# Side-chain substitutions in an antibody Fv modelled against HPr

The target was the phosphocarrier protein HPr from Actinomycetes.

Target sequence: MFSKTVKVGSSVGLHARPAAKVAQAAADFAEPVTIRSEKGEPVDASSVMMLMTLAAGQGDTLIVESENEAAVRAVSYVLGKDLDI

Starting Fv, numbered sequentially along each chain: VH: QVQLVESGGGVVQPGGSLRLSCAASGFTFSSYVMHWVRQVPGKGLEWVAIITYKGSKQYYADSVQGRFTISRDNSKKTLFLRMNSLRAEDTAVYYCAKLSYIPRGRNYWGQGTLVTVSS VL: DIQMTQSPSTLSASVGDRVTITCRASQGNYKSVAWYQQKPGKAPKLLIYKVSNLQSGVPSRFSGSGSGTEFTLTITSLQPEDFATYYCQQYYSWFTFGQGTKVEIK

Co-folded model of the target and the binder:
Amino acid sequence: MFSKTVKVGSSVGLHARPAAKVAQAAADFAEPVTIRSEKGEPVDASSVMMLMTLAAGQGDTLIVESENEAAVRAVSYVLGKDLDI
Amino acid sequence: QVQLVESGGGVVQPGGSLRLSCAASGFTFSSYVMHWVRQVPGKGLEWVAIITYKGSKQYYADSVQGRFTISRDNSKKTLFLRMNSLRAEDTAVYYCAKLSYIPRGRNYWGQGTLVTVSS
Amino acid sequence: DIQMTQSPSTLSASVGDRVTITCRASQGNYKSVAWYQQKPGKAPKLLIYKVSNLQSGVPSRFSGSGSGTEFTLTITSLQPEDFATYYCQQYYSWFTFGQGTKVEIK
């Protein structure tokens, strides 16, 4: 199990559009990818709705986890960029 | 042992209000998003609402938006559904649920509480 | 919204049969699909999440597959306890259940 701590880059947080970009990155991998806050249960990173339930704002700290290290890095990279366009 | 126990169902007239409660035990309630799901007796399932673990955001099905309010009290380990402006189509068994779609996640449902909206 | 259409609505089968239930999403190429089992008077039970991942404690005779807009639940050797109603659900964008498939004894 690999993990990486990431600050949310999107200026509007994980709303539907930024969440969809994160979900697409996670969907590229066969292994499950999860994202959690410090105190919450992990959510499926390939689900837009579950990502939005993190209620994460810009700069919030989230933890990306997967058995595939490349998936952790890919999803963490997308999560850390400002995706609000 | 995890338990979710709904209460507050009953018979109410159209336009009336009810407040459902769900008492949670056996897990760290404040770490999980919570759902309400309903089922008309003998029919299929319909998702109703979800609330974030801190209670900071809530999302609703279109069929109940503006009429129902999901809330939680983490110190009392209780989930709520306040239902206003009830209609005949709201007649259903209402389930409290903890739904997880992740490896090693656990899913728990209550027994349901029946809400009947009739004149 | 993503609608989920199940088929068939009712399925008659015998113990030992291979059973396949299909669920079609109105739009897609998403993998946030779950399957539930429900017996009369009971709450639903999650069987499968993310198309093909078996929930802990669910017998291996249950499996899920699919991609794009078409998803299936398969029971490879139907047992007496498997006579129930099955629901698919998408949880990618909002949460939508299929209308259910009742599996009955032939």

All structures and outcomes described here were computed, and none was measured experimentally.

## 1. VH Lys98Phe/VL Trp94Tyr

VH Lys98, in CDR-H3, formed a salt bridge with HPr Glu41, while VL Trp94, in CDR-L3, lay against HPr Met49. Predicted binding after the double substitution was greatly reduced relative to the starting design.

VL Tyr94 still reached Met49, but VH Phe98 found no stable partner, and VH Ser100 and Ile102 also lost hold of Glu41. Leaving this carboxylate without its countercharge was the likelier cause, although the substitutions were not separated.

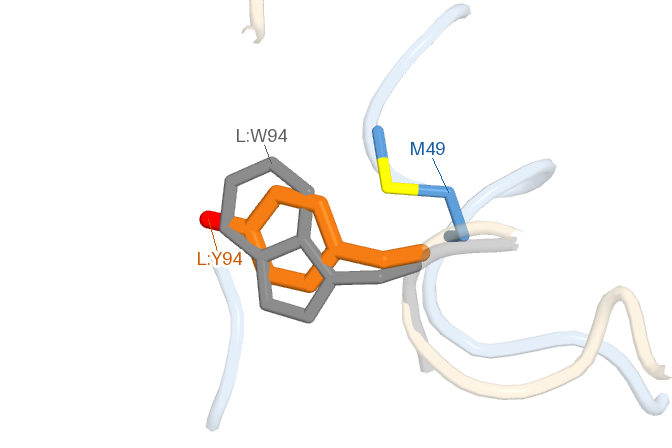
VL Trp94Tyr beside HPr Met49, with the old side chain in gray, the new one in orange and target residues in blue. Dashes in these pictures mark polar contacts in a single prediction; only those that persist from model to model count as bonds in the text.

## 2. VL Tyr91Asn/Tyr92Met

In CDR-L3, VL Tyr91 rested on HPr Ser47 and hydrogen-bonded to it through the backbone. VL Tyr92 covered HPr Ser46 and Val48 and made backbone hydrogen bonds with Val48 and Met49. The computed outcome, with the running best as the point of comparison, was a large loss.

The backbone bonds to Ser47 and Val48 survived, but the packing of both rings and the bond to Met49 disappeared. Backbone pairing apparently needed side-chain support at the start of this target helix.

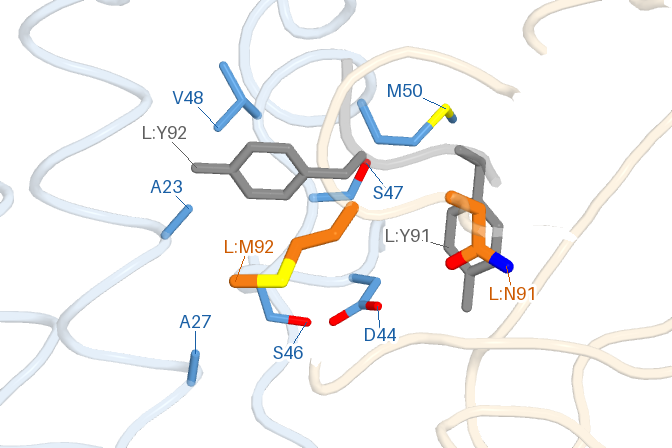
VL Tyr91Asn/Tyr92Met with HPr Asp44, Ser46, Ser47, Val48 and Met50.

## 3. VH Tyr32Arg/Ile102Tyr

VH Tyr32, in CDR-H1, leaned on HPr Glu41, and VH Ile102, in CDR-H3, spanned HPr Thr34 and Glu41 through Asp44. Set against the running best, the variant was essentially indistinguishable in predicted binding.

VH Arg32 added a salt bridge to Glu41 and VH Tyr102 a hydrogen bond, but the latter no longer reached Val43 or Asp44. With VH Lys98 already pairing with Glu41, further polar partners may have offered little.

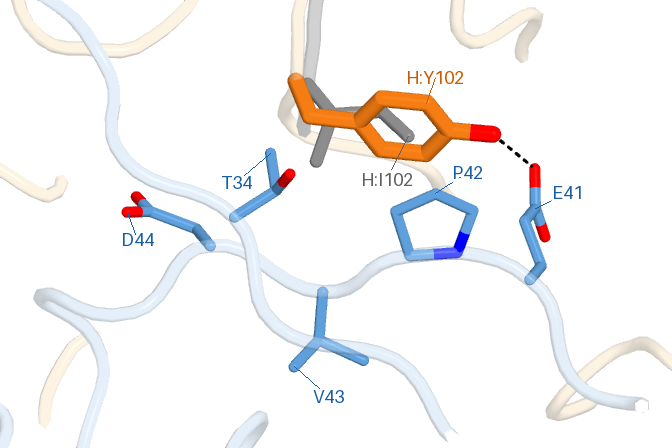
VH Ile102Tyr with HPr Thr34, Glu41, Pro42, Val43 and Asp44.

## 4. VH Tyr101Phe

VH Tyr101, in CDR-H3, sat against the helical HPr residue Met50. With its hydroxyl removed, the Fv was predicted to bind much as before.

VH Phe101 left Met50 and only grazed HPr Asp44, suggesting that neither the hydroxyl nor this particular methionine contact was essential.

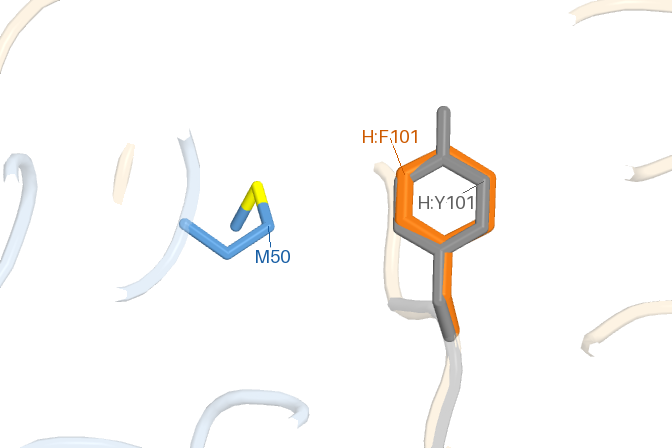
VH Tyr101Phe near HPr Met50.

## 5. VH Gly105Ile/VL Tyr91Ser

VH Gly105, in CDR-H3, made only glancing contact with HPr Glu41, while the VL Tyr91 ring lay on HPr Ser47. After both substitutions, the complex was expected to form far less readily.

VH Ile105 reached HPr Pro42, and VL Ser91 kept only the backbone bond to Ser47. VH Ser31 lost its hydrogen bonds to HPr Lys39 and Glu41, while VL Lys50 gained contacts around HPr Phe29. The Fv seemed to have shifted, through added bulk, the missing ring or both.

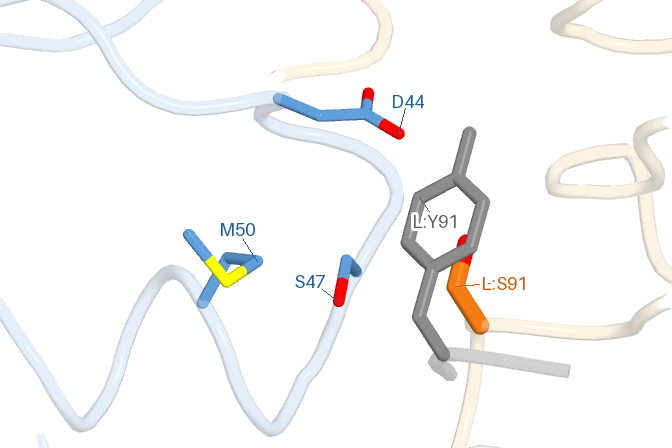
VL Tyr91Ser with HPr Asp44, Ser47 and Met50.

## 6. VH Thr52Leu/VL Tyr91Ser

VH Thr52, in CDR-H2, touched HPr Thr53, and VL Tyr91 covered HPr Ser47. Modelled binding after these substitutions was sharply reduced.

VH Leu52 stayed on Thr53, but VL Ser91 again lacked the ring's packing, and VH Ser31 again released HPr Lys39 and Glu41. The similarity to trial 5 cast suspicion on the shared VL substitution, without clearing the leucine.

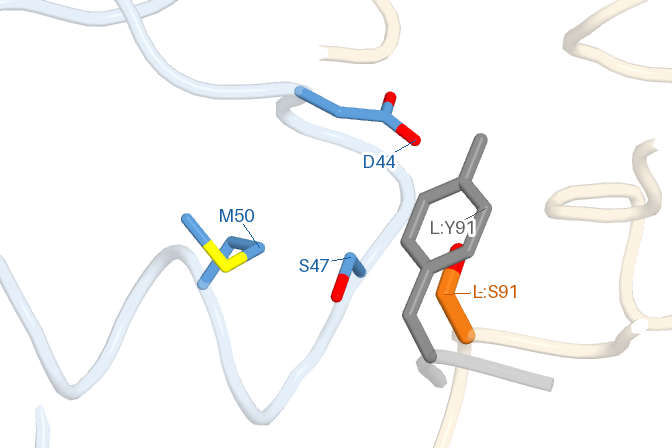
VL Tyr91Ser shown against HPr Asp44, Ser47 and Met50.

## 7. VH Ser31Arg/VL Tyr91Ala

VH Ser31, in CDR-H1, hydrogen-bonded to the backbone of HPr Lys39 and Glu41, while VL Tyr91 rested on HPr Ser47. The predicted outcome relative to the running best was a loss.

VH Arg31 preserved both bonds but formed no salt bridge with Glu41. VL Ala91 retained only its backbone bond, so lost aromatic packing was the more plausible explanation.

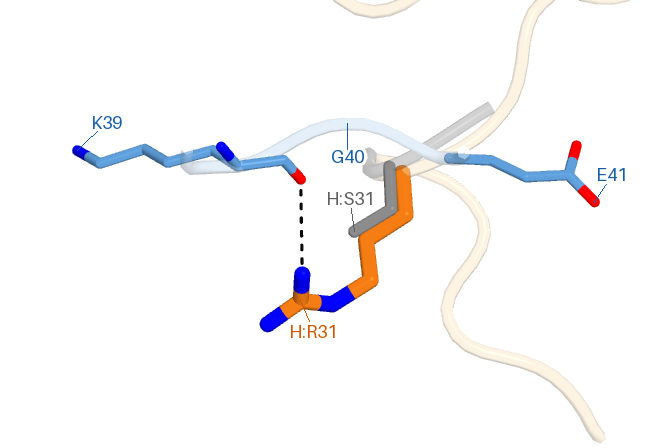
VH Ser31Arg with HPr Lys39, Gly40 and Glu41.

## 8. VH Ile50Arg/VL Tyr92Asp

VH Ile50, in CDR-H2, contacted HPr Thr53, and VL Tyr92 lay along HPr Ser46 to Met49. Compared with the running best, the variant proved far inferior in computed binding.

The complex could not be modelled reliably, so no new contacts could be assigned. Both substitutions brought charge toward a largely nonpolar, methionine-rich helix, where shedding water would probably have been costly.

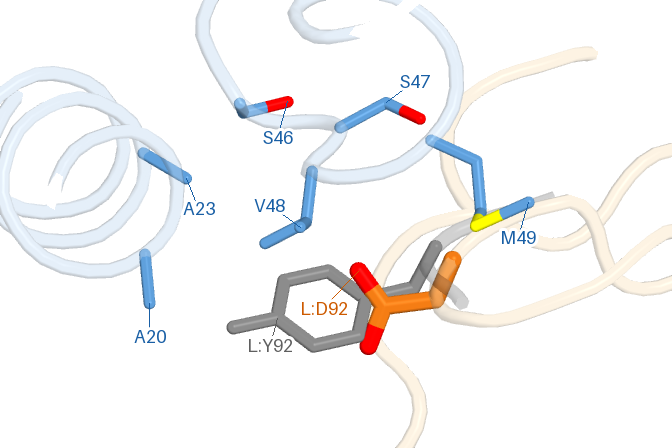
VL Tyr92Asp with HPr Ser46, Ser47, Val48 and Met49.

## 9. VH Tyr32Ala/Ile50Val

VH Tyr32 lay against HPr Glu41, and VH Ile50 against HPr Thr53. With both side chains shortened, the Fv was predicted to bind more tightly, and this variant became the running best.

VH Ala32 scarcely reached Glu41, while VH Val50 remained on Thr53, now joined by VH Val33. VH Ser31 and Tyr53 gained packing against HPr Gly40 and Ser37, respectively, although VH Ser100 and Ile102 let go of Glu41. Reduced bulk may have let VH settle more closely, but neither substitution could be credited alone.

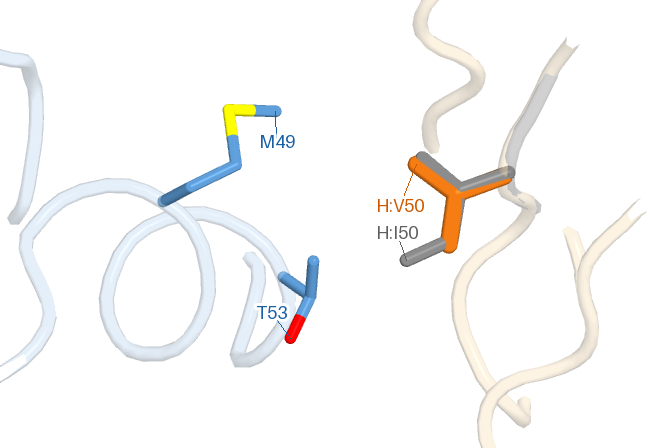
VH Ile50Val with HPr Met49 and Thr53.

## 10. VH Ser31Ala/VL Tyr91Ser

VH Ser31 now touched HPr Gly40 besides bonding to Lys39 and Glu41, and VL Tyr91 still covered HPr Ser47. With these substitutions, the complex was expected to form less readily.

VH Ala31, lacking a hydroxyl, lost the bond to Lys39, while VL Ser91 kept its backbone bond but no packing. Either loss could have contributed.

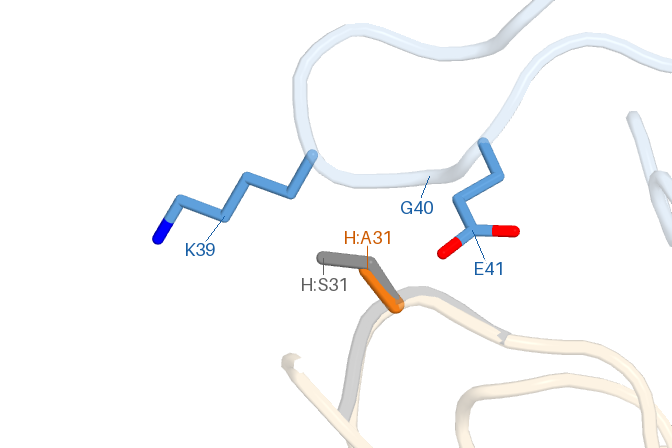
VH Ser31Ala with HPr Lys39, Gly40 and Glu41.

## 11. VH Ser31Glu/VL Tyr91Val

The original residues, VH Ser31 and VL Tyr91, engaged the HPr Lys39–Glu41 loop and Ser47, respectively. Predicted binding after their replacement was reduced.

VH Glu31 lost the Lys39 and Gly40 contacts and placed a negative charge near Glu41, probably incurring repulsion. VL Val91, though hydrophobic, did not reproduce the ring's packing on Ser47.

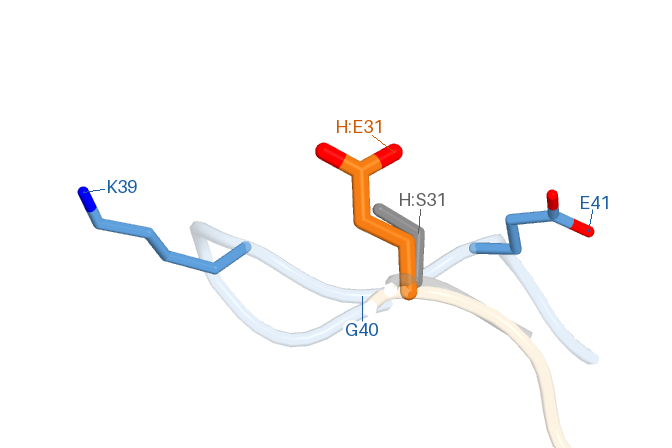
VH Ser31Glu with HPr Lys39, Gly40 and Glu41.

## 12. VL Trp94Arg

The indole of VL Trp94 rested on HPr Met49. Measured against the running best in the model, the predicted outcome was a gain, and the substitution was carried forward.

VL Arg94 maintained the Met49 contact without forming a salt bridge. VL Tyr91 gained packing against HPr Asp44, while VL Lys50 lost its salt bridge to that residue. Removing the bulky indole may have eased the seating of CDR-L3, although the contacts gave no clear explanation.

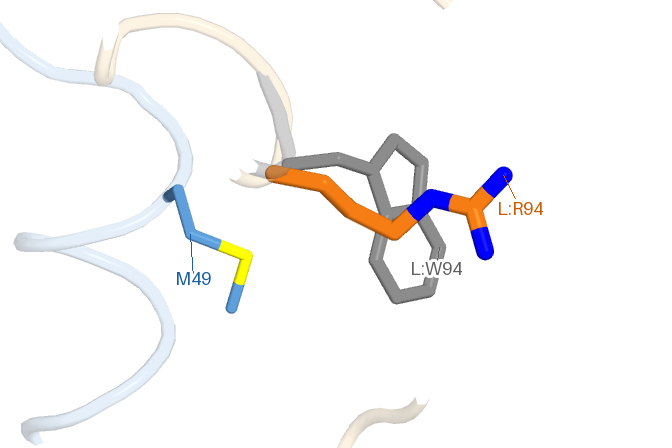
VL Trp94Arg beside HPr Met49.

## 13. VH Lys98Arg/Arg104Lys

VH Lys98 was paired with HPr Glu41, whereas VH Arg104, also in CDR-H3, only brushed HPr Met1. The variant's predicted binding was comparable to that of the running best, which was retained.

VH Arg98 preserved the salt bridge, and VH Lys104 had no lasting target contact. Together with trial 1, this suggested that positive charge at VH 98 mattered more than which residue supplied it.

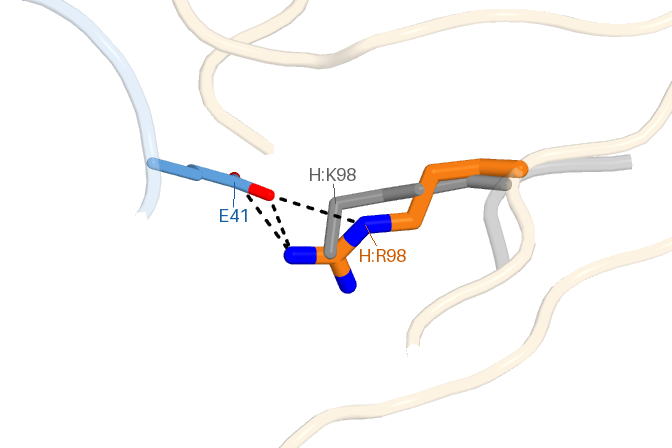
VH Lys98Arg beside HPr Glu41.

## 14. VH Thr52Arg

In the running best, VH Thr52 touched HPr Thr53 and Ala55. With arginine in its place, the Fv was predicted to bind more loosely.

VH Arg52 kept these contacts and added hydrogen bonds to the backbone of HPr Thr53 and Leu54. However, VH Ser31 lost its bond to HPr Lys39, and VH Val33 and Tyr53 lost packing against HPr Thr53 and Ser37, respectively. The long side chain probably gained its bonds by displacing its neighbours.

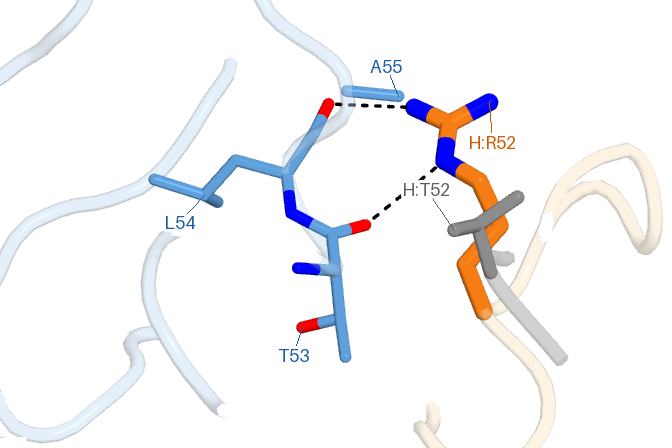
VH Thr52Arg with HPr Thr53, Leu54 and Ala55.

## 15. VH Thr52Val

VH Thr52, lying against HPr Thr53 and Ala55, was next exchanged for the similarly shaped valine. The complex was expected to form about as readily, and threonine was kept.

VH Val52 held both contacts, although VL Tyr30 and Lys50 lost some elsewhere. Compact shape thus appeared more important here than the hydroxyl.

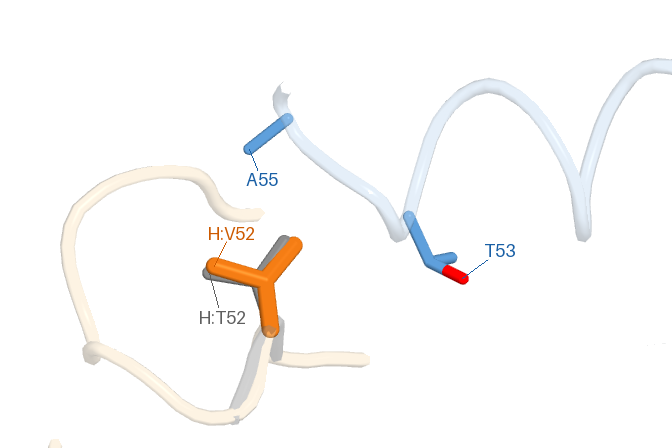
VH Thr52Val with HPr Thr53 and Ala55.

## 16. VH Ala32Tyr/Ile102Thr

VH Ala32 made little contact with HPr Glu41, while VH Ile102 covered HPr Thr34 and Pro42 through Asp44. Computed binding after the two substitutions was reduced.

The restored VH Tyr32 lay on Glu41 again, and VH Thr102 reached only Thr34 and Val43. The packing of VH Ser31 and Tyr53 against HPr Gly40 and Ser37, gained in trial 9, disappeared. This was consistent with the ring holding VH away from that loop, although the threonine's share was unresolved.

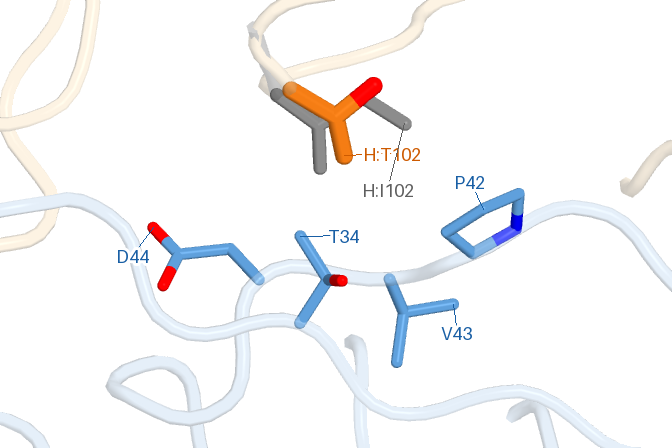
VH Ile102Thr with HPr Thr34, Pro42, Val43 and Asp44.

## 17. VH Ile102Thr/VL Ser32Ala

VH Ile102 lay across HPr Thr34 and Pro42 through Asp44, and VL Ser32, in CDR-L1, hydrogen-bonded to the backbone of HPr Ser46. Relative to the running best, the predicted outcome was a gain, and both substitutions were carried forward.

VH Thr102 touched Thr34, Pro42 and Val43, while VL Ala32 exchanged the hydrogen bond for packing against Ser47. VL Lys31, Tyr49 and Lys50 gained contacts with HPr Ala27, Pro32 and Ala26, respectively, although VL Tyr30 lost others. VL may have found a better seat. Given trial 16, the threonine could not be considered beneficial in itself.

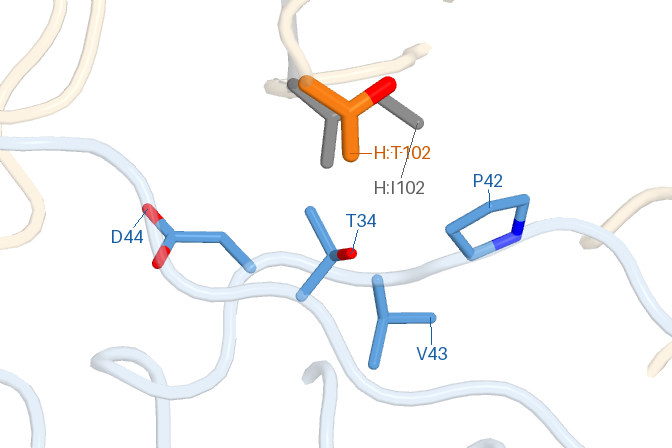
VH Ile102Thr shown against HPr Thr34, Pro42, Val43 and Asp44.

## 18. VH Ser31Thr/VL Arg94Gly

VH Ser31 engaged HPr Lys39, Gly40 and Glu41, and VL Arg94 lay on HPr Met49. The variant was practically indistinguishable from the running best in predicted binding and was not adopted.

VH Thr31 lost only the Lys39 bond, and VL Gly94 hardly reached Met49. Unless the effects cancelled, trial 12 probably owed more to removing tryptophan than to introducing arginine.

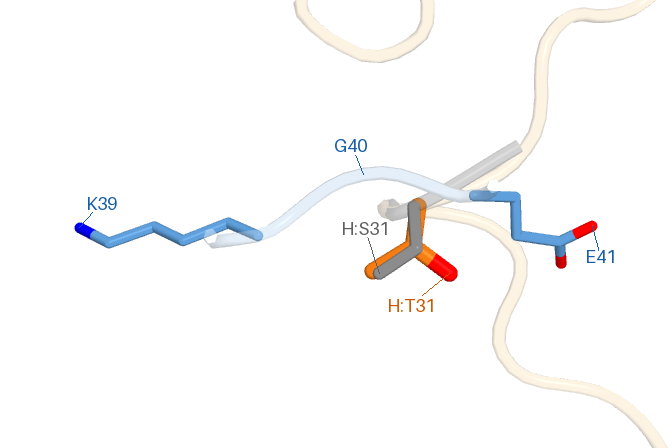
VH Ser31Thr with HPr Lys39, Gly40 and Glu41.

## The final design and the preferences of HPr

The best design, from trial 17, carried VH Tyr32Ala/Ile50Val/Ile102Thr and VL Ser32Ala/Trp94Arg. Its interface was modelled with confidence, and its predicted binding far exceeded that of the starting Fv.

Final sequence: VH: QVQLVESGGGVVQPGGSLRLSCAASGFTFSSAVMHWVRQVPGKGLEWVAVITYKGSKQYYADSVQGRFTISRDNSKKTLFLRMNSLRAEDTAVYYCAKLSYTPRGRNYWGQGTLVTVSS VL: DIQMTQSPSTLSASVGDRVTITCRASQGNYKAVAWYQQKPGKAPKLLIYKVSNLQSGVPSRFSGSGSGTEFTLTITSLQPEDFATYYCQQYYSRFTFGQGTKVEIK

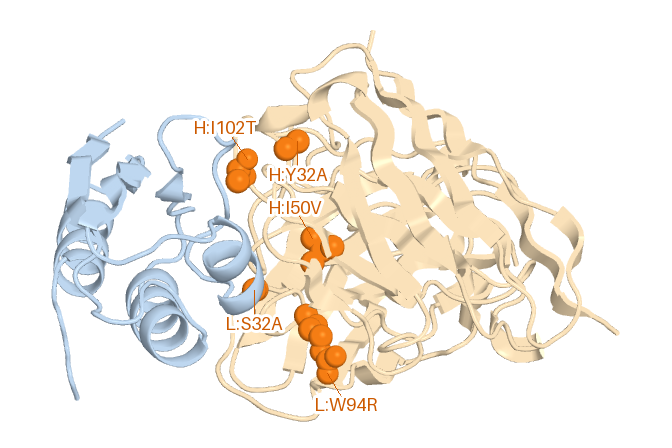
The final complex, with HPr in pale blue, the Fv in pale orange and side chains differing from the start as orange spheres.

The predictions favoured a positive residue, lysine or arginine, at VH 98 opposite HPr Glu41, and tyrosines at VL 91 and 92 along HPr Ser47 to Met49. Every variant altering either tyrosine fared worse, although each carried a second substitution. VH Tyr59 and VL Phe95, never varied, supplied further aromatic cover for the methionine-rich helix.

Around these positions, the models mostly preferred compact side chains: alanine at VH 32 with valine at VH 50, threonine or valine at VH 52, and threonine at VH 102 with alanine at VL 32. Serine or threonine at VH 31 suited the HPr Lys39–Glu41 loop, and arginine was favoured over tryptophan at VL 94.

The predictions argued against a long side chain at VH 52 and, less directly, against an acid near HPr Glu41 or new charges at VH 50 and VL 92. Overall, they favoured close fit around the existing anchors over additional hydrogen bonds or salt bridges.